# Editing an antibody Fv against CD5 antigen-like isoform X1

The target was CD5 antigen-like isoform X1, from Boreoeutheria.

Target sequence: MGAALGCVWFLMYFHLLFAEPPPKVRLVNGPHHCEGRVEVEQEGRWGTVCDDGWDMKDVAVVCRELGCGAAKHTPIAMLYPPVVDEALPVLIQVALCNGTEKTLAECDQVEPFDCGHDEDAGAVCEAVLPSTS

Starting Fv, numbered sequentially along each chain: VH: DVQLQESGPSLVKPSQTLSLTCSVTGDSVRRGLWSWIRKFPGNRLEYMGYVKRRGRTDYNPSLKSRISITRDTSKNQYYLDLNSVTTEDTATYYCANLRYQYWGQGTLVTVSA VL: DIVLTQSPATLSVTPGNSVSLSCRASQSVHYYLHWYQQKSHESPRLLIKYTDERESGIPSRFRGRGRGTRFRLSINSVETEDFGMYFCQQQDYNLLTFGGGTKLEIK

All structures and binding outcomes here came from computed models, not from measurement.

## Step 1: heavy-chain K52R + R54K + L98F

Heavy-chain K52 formed a salt bridge with target D51, while R54 paired with target D52 and E119 and hydrogen-bonded to the D114 backbone. L98, in CDR-H3, had no consistent contact. The variant scored above the starting design and became the reference, the design carried forward for editing and comparison.

R52 and K54 kept the salt bridges, and F98 settled against target I76 and M78. Heavy-chain G32 and R99 gained hydrogen bonds to target D118 and the M78 backbone, respectively, although light-chain Y50 lost its contacts with target Y80. The larger ring plausibly filled a hydrophobic gap, but its contribution was not isolated.

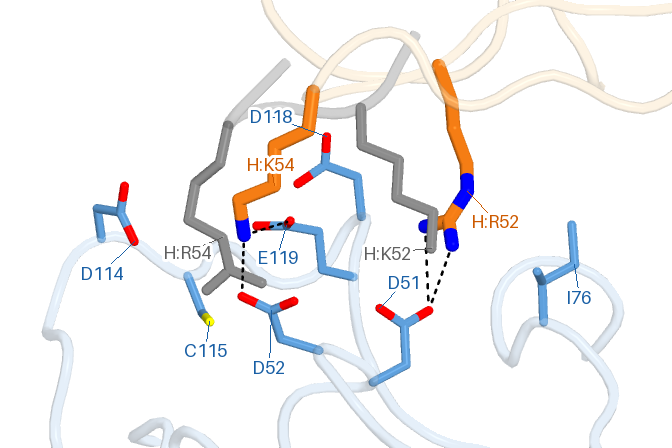
Heavy-chain R54K and K52R with target D51, D52, D114 and E119, showing old side chains in gray, new ones in orange and target residues in blue. Here and below, any dashes link polar atoms that lie close in one sampled model; the description keeps to bonds found in a majority of the models.

## Step 2: heavy-chain G55D + light-chain H30S + D92F

Only light-chain H30 had a steady partner, target P31. The combination was computed to be favorable and became the reference.

S30 merely grazed P31, and neither D55 nor F92 engaged the target. Light-chain Y32, however, gained a hydrogen bond to target E35. Removing the negative charge at light-chain position 92 may have suited this acidic target, though the cause remained uncertain.

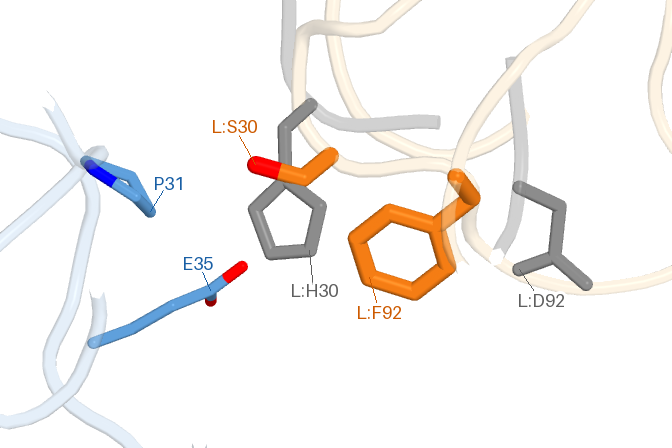
Light-chain H30S and D92F with target P31 and E35.

## Step 3: heavy-chain G32T + F98K + light-chain Y93W

The heavy-chain G32 backbone hydrogen-bonded to target D118, F98 covered target I76 and M78, and light-chain Y93 rested on target H73 and V124. These edits were predicted to be very harmful and were discarded.

No reliable binding arrangement emerged. Lysine would put a charge against hydrophobic side chains, and the two enlarged residues might have crowded their surroundings.

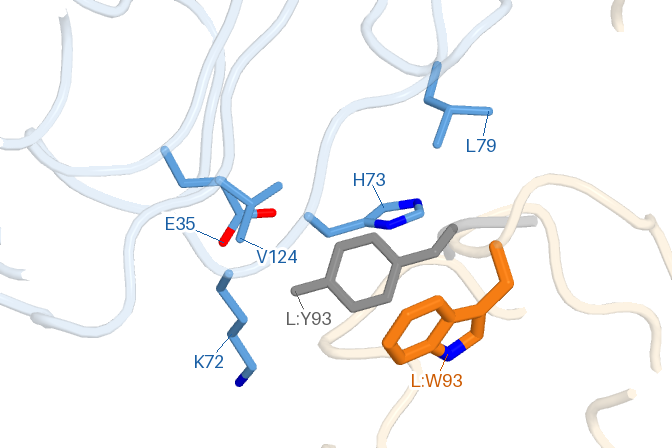
Light-chain Y93W with target E35, H73, L79 and V124.

## Step 4: heavy-chain Y100F

Y100, in CDR-H3, made no lasting contact with the target. Removing its hydroxyl was predicted to be helpful, and the variant became the reference.

F100 also stayed clear of the target, and heavy-chain K54 lost some packing against target E119. The contacts did not explain the gain, which may have arisen within the antibody.

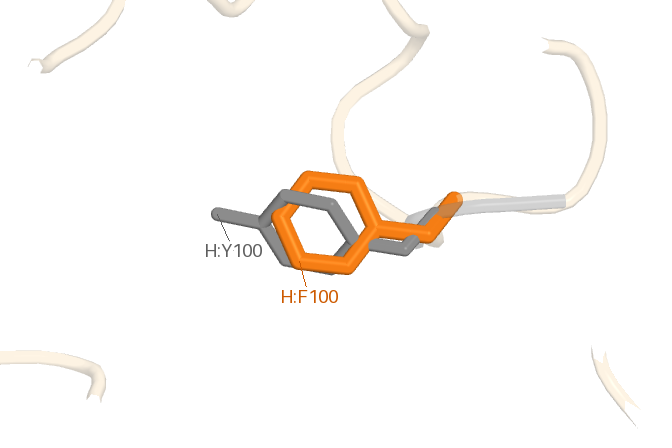
Heavy-chain Y100F, with no target residue near enough to be drawn.

## Step 5: heavy-chain R31K + light-chain Q91L + N94E

Heavy-chain R31 brushed target D118, light-chain Q91 lay against target L79, and N94 had no regular partner. This variant scored below the reference and was dropped.

K31 and L91 made only glancing contacts, and E94 made no steady one. Light-chain Y50 lost its hydrogen bond to the target Y80 backbone, and Y93 left target P75, suggesting a less snug light-chain fit.

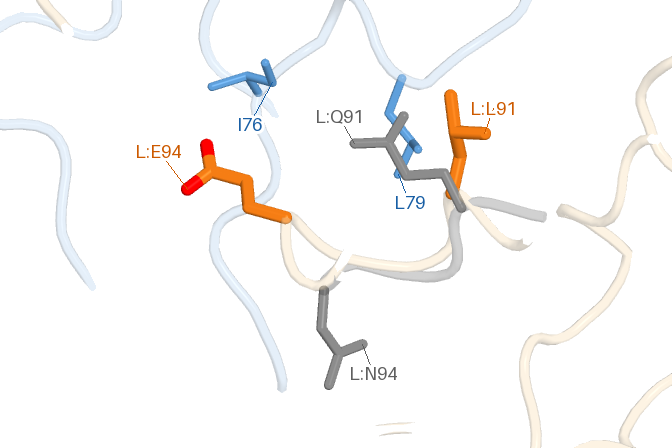
Light-chain Q91L and N94E with target I76 and L79.

## Step 6: heavy-chain F98A + light-chain Y32R + Y50R

Heavy-chain F98 lay over target I76 and M78. Light-chain Y32 hydrogen-bonded to target E35 and contacted L79 and Y80, while Y50 bonded to the target L79 and Y80 backbone and leaned on Y80 and P81. Replacing all three rings was predicted to destabilize the complex severely, so the reference stood.

The model found no dependable placement for the antibody. Alanine and flexible, charged arginines probably could not reproduce the broad aromatic cover over this nonpolar stretch.

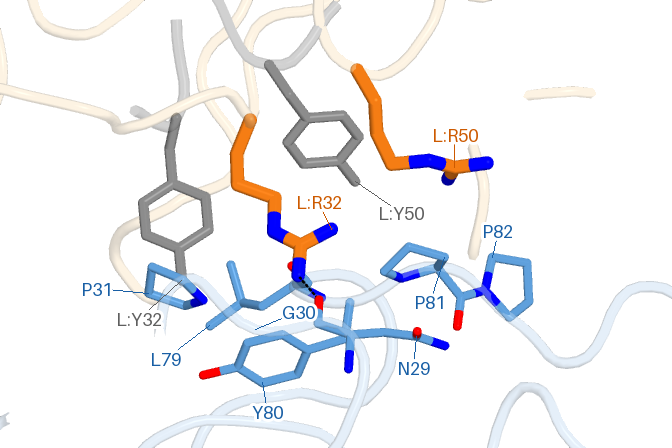
Light-chain Y32R and Y50R with target P31, L79, Y80 and P81.

## Step 7: heavy-chain R31K + light-chain Y31I + Q91L

Heavy-chain R31 skimmed target D118, while light-chain Y31 and Q91 rested on target P31 and L79, respectively. The set was computed to be unfavorable and was not kept.

All three replacements touched their partners only lightly. Light-chain Y50 lost its bond to the target Y80 backbone, and heavy-chain R99 approached the similarly charged target R37. Isoleucine may have covered the proline less well than a flat ring did.

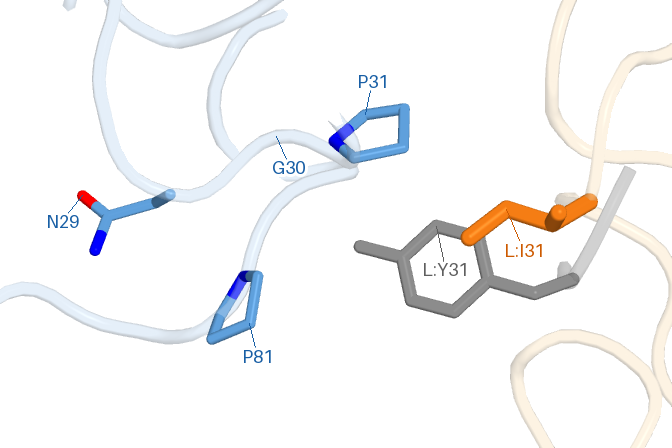
Light-chain Y31I with target N29, G30, P31 and P81.

## Step 8: heavy-chain R30S + light-chain Y31I + Q91L

The same light-chain edits, at the residues touching target P31 and L79, were paired with one at heavy-chain R30, which had no steady partner. The result scored below the reference, which was retained.

S30 and I31 made no consistent contact, L91 held on to L79, and heavy-chain R99 again neared target R37. The shared light-chain pair was the likelier cause of both declines.

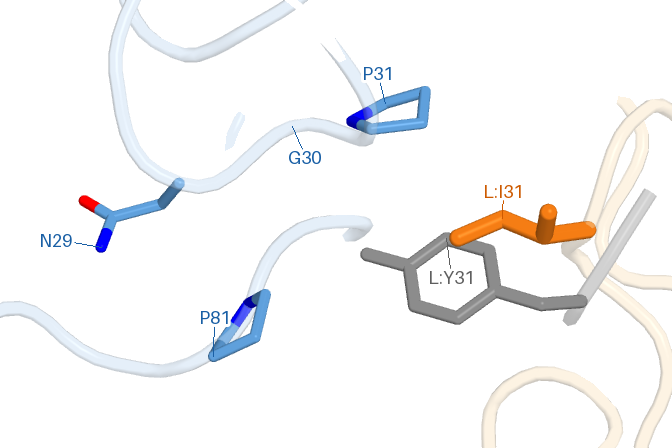
Light-chain Y31I beside target residues N29 to P31 and P81.

## Step 9: heavy-chain D58Y + light-chain Q91L + N94E

Neither heavy-chain D58 nor light-chain N94 engaged the target, whereas Q91 contacted target L79. The edits were predicted to be harmful and were set aside.

Y58 found no partner, L91 stayed on L79, and E94 reached target I76. Light-chain F92 gained target H73 and V124, but Y93 lost its packing on target E35, P75 and L79. CDR-L3 appeared to have shifted, with the new contacts failing to compensate.

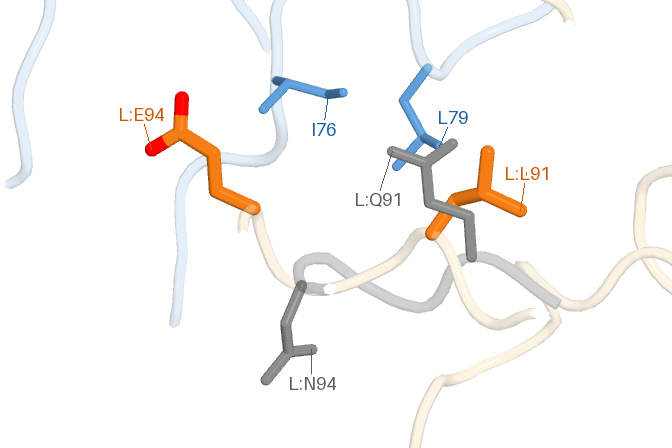
Light-chain Q91L and N94E alongside target I76 and L79.

## Step 10: heavy-chain R53D

R53, in CDR-H2, lay against target D118 and E119 and formed salt bridges with both. Reversing its charge was computed to be highly unfavorable, leaving the reference unchanged.

D53 sat near the same two carboxylates, and heavy-chain R56 lost its bridge to target D52. A new bridge from heavy-chain R31 to target E119 did not make up the difference. This single edit most likely turned attraction into repulsion.

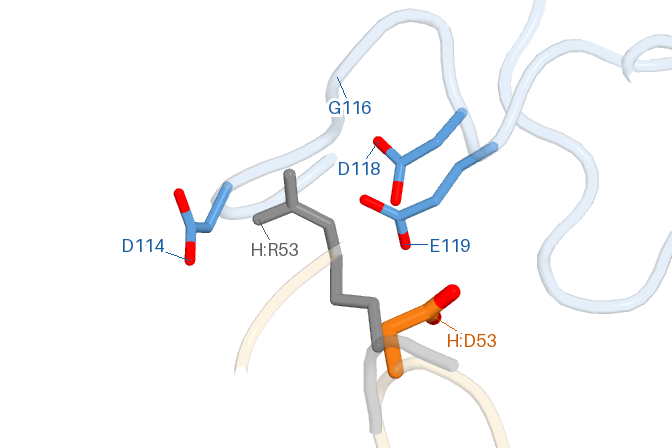
Heavy-chain R53D with target D114, G116, D118 and E119.

## Step 11: heavy-chain G32S + light-chain S30M + Y93D

Heavy-chain G32 bonded to target D118 through its backbone, and light-chain S30 had no steady contact. Y93 hydrogen-bonded to target E35 and nestled among H73, P75, L79 and V124. The variant scored far below the reference and was discarded.

Its modelled placement was too uncertain to interpret. Aspartate would remove the ring and bring a negative charge toward E35, although the other edits might have contributed.

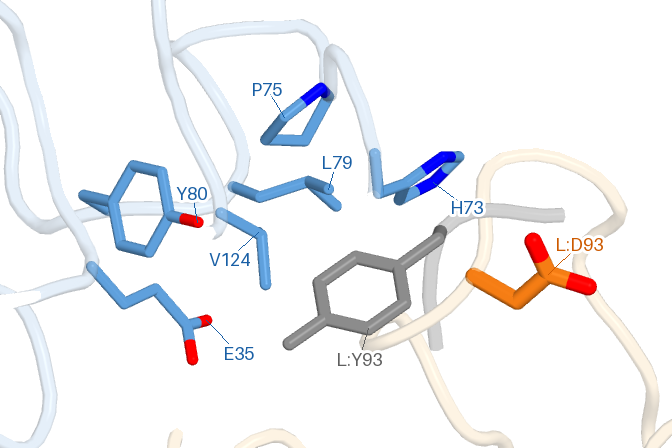
Light-chain Y93D with target E35, H73, P75, L79 and V124.

## Step 12: heavy-chain G32E + R56Y + F98L

G32 bonded to target D118, R56 bridged target D51 and D52, and F98 covered target I76 and M78. Together the edits were predicted to destabilize the complex greatly and were rejected.

No trustworthy arrangement was obtained. Leucine at position 98 had been tolerated in the starting design, so suspicion fell more on adding an acid beside D118 and removing the arginine's salt bridges.

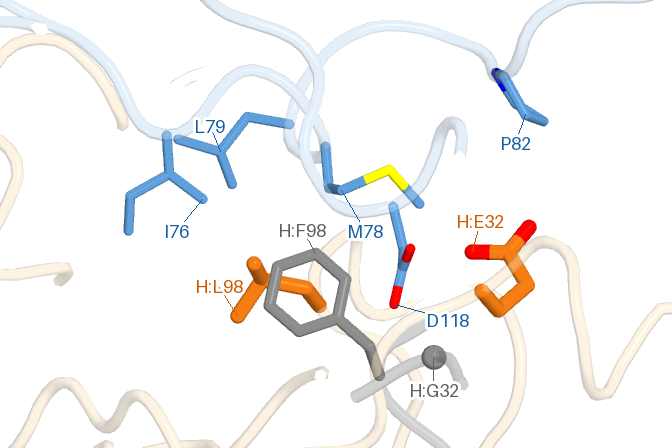
Heavy-chain F98L and G32E with target I76, M78 and D118.

## Step 13: heavy-chain R52K + R53Y + light-chain Y50F

Heavy-chain R52 paired with target D51, and R53 with target D118 and E119. Light-chain Y50 hydrogen-bonded to the target L79 and Y80 backbone. This combination scored well below the reference and was dropped.

The model could not position the antibody reliably. Lysine at position 52 had previously bridged D51, making the loss of R53's charge or Y50's hydroxyl the more plausible cause.

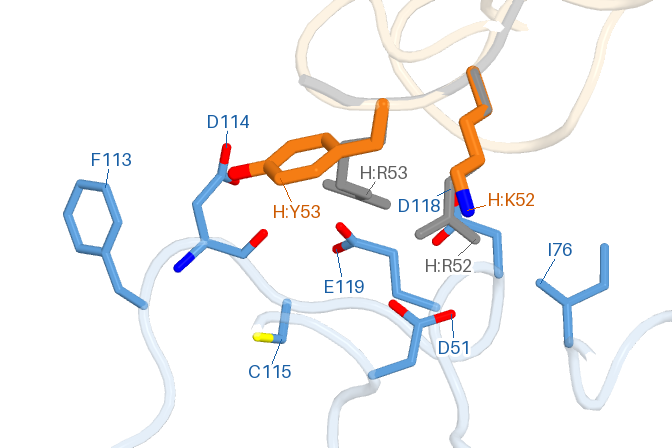
Heavy-chain R53Y and R52K, laid onto the earlier design's pose, with target D51, D118 and E119.

## Step 14: heavy-chain R31H + L33E + F98Y

R31 grazed target D118, L33 rested on target M78, and F98 contacted both I76 and M78. The edits were computed to be strongly unfavorable and were not adopted.

The binding arrangement was again unresolved. A carboxylate and a hydroxyl may have been costly to bury against the hydrophobic patch around M78.

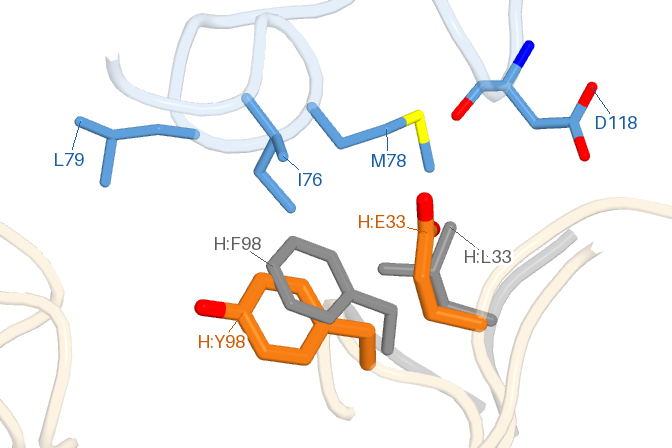
Heavy-chain F98Y and L33E, superimposed on the earlier design's pose, with target I76, M78 and D118.

## Step 15: heavy-chain G32L + light-chain Y31K + Y93R

Heavy-chain G32 bonded to target D118, light-chain Y31 touched target P31, and Y93 spanned target E35, H73, P75, L79 and V124. The variant scored far below the reference, which stayed in place.

L32 kept the backbone bond and added packing on target M78 and D118, but heavy-chain F98 lost target I76. K31 disengaged, R93 made only a salt bridge to E35, and light-chain Y32 lost its E35 bond and L79 contact. One ion pair apparently could not replace extensive aromatic packing.

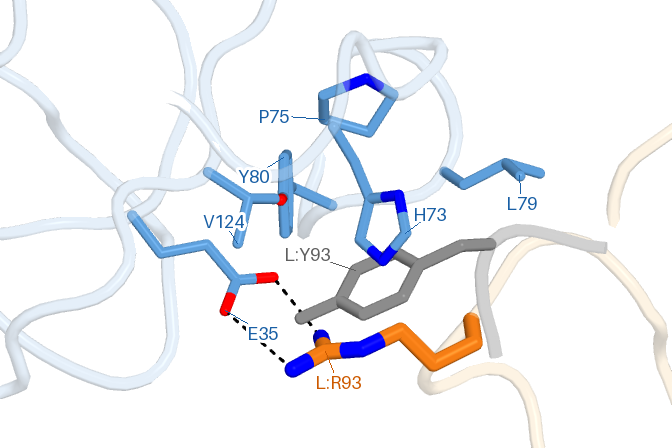
Light-chain Y93R with target E35, H73, P75, L79 and V124.

## Step 16: heavy-chain R53K + K54Y + R56K

R53 bridged target D118 and E119, K54 engaged target E119 and the D114 backbone, and R56 bridged target D51 and D52. The set was predicted to be very harmful and was discarded.

K53 paired with D114 and E119 but left D118, Y54 made only faint contacts, and K56 had no steady partner. Light-chain Y32 and Y93 also lost some packing. Lysine's shorter reach and single amino group may have served these paired acids less well than arginine, compounding the charge lost at position 54.

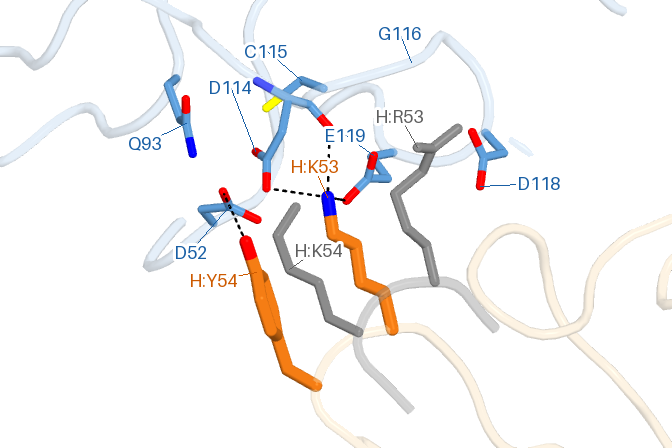
Heavy-chain R53K and K54Y with target D52, D114, D118 and E119.

## Step 17: light-chain Q91L

Q91, in CDR-L3, lay against target L79. On its own, the leucine edit was predicted to destabilize the complex markedly, and the reference was kept.

L91 still contacted L79, but light-chain Y32 and Y93 both lost that residue, despite new contacts by Y32 and Y50. Glutamine may have helped position the neighboring rings. Every variant containing Q91L scored below the reference, though the contacts did not explain why the edit fared worst alone.

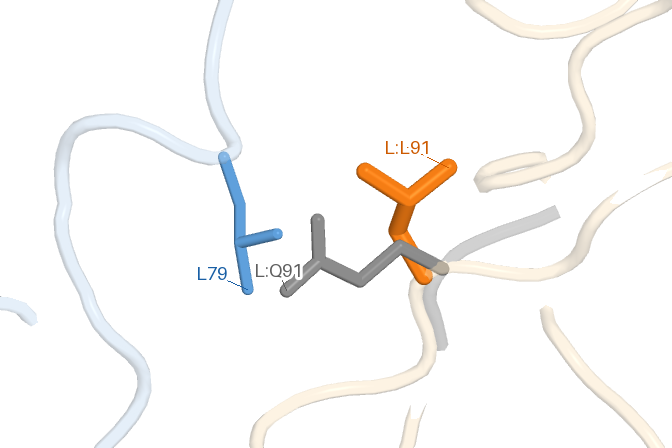
Light-chain Q91L with target L79.

## What the predictions favor

The best design came from step 4 and scored far above the start, with a confidently modelled interface. It carried heavy-chain K52R + R54K + G55D + L98F + Y100F and light-chain H30S + D92F.

Final Fv: VH: DVQLQESGPSLVKPSQTLSLTCSVTGDSVRRGLWSWIRKFPGNRLEYMGYVRRKDRTDYNPSLKSRISITRDTSKNQYYLDLNSVTTEDTATYYCANFRFQYWGQGTLVTVSA VL: DIVLTQSPATLSVTPGNSVSLSCRASQSVSYYLHWYQQKSHESPRLLIKYTDERESGIPSRFRGRGRGTRFRLSINSVETEDFGMYFCQQQFYNLLTFGGGTKLEIK

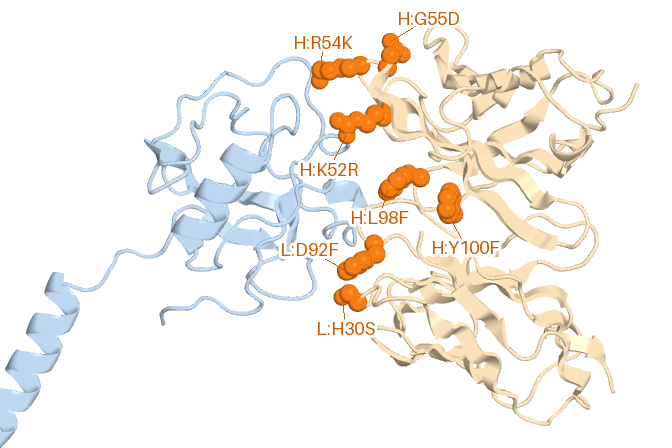
The final complex, with the target in pale blue, the binder in pale orange and side chains differing from the start as orange spheres.

The predictions favor positive charge in CDR-H2, where heavy-chain R52, R53, K54 and R56 met target D51, D52, D118 and E119. The evidence was clearest at position 53. They also favor nonpolar heavy-chain L33 on target M78 and F98 on I76 and M78, with R99 bonding to the nearby target backbone.

On the light chain, they favor tyrosines: Y31 on target P31, Y32 and Y50 along target L79 to P81, and Y93 among target H73, P75, L79 and V124. Y32 and Y93 also hydrogen-bonded to target E35, and Y50 to the target backbone. Position 91 preferred glutamine to leucine.

The changes to avoid are acids facing the target's carboxylates, charges against its hydrophobic patch, and loss of the contacting aromatic rings. Glycine is also the safer choice at heavy-chain position 32, although its replacements were only tested alongside other edits.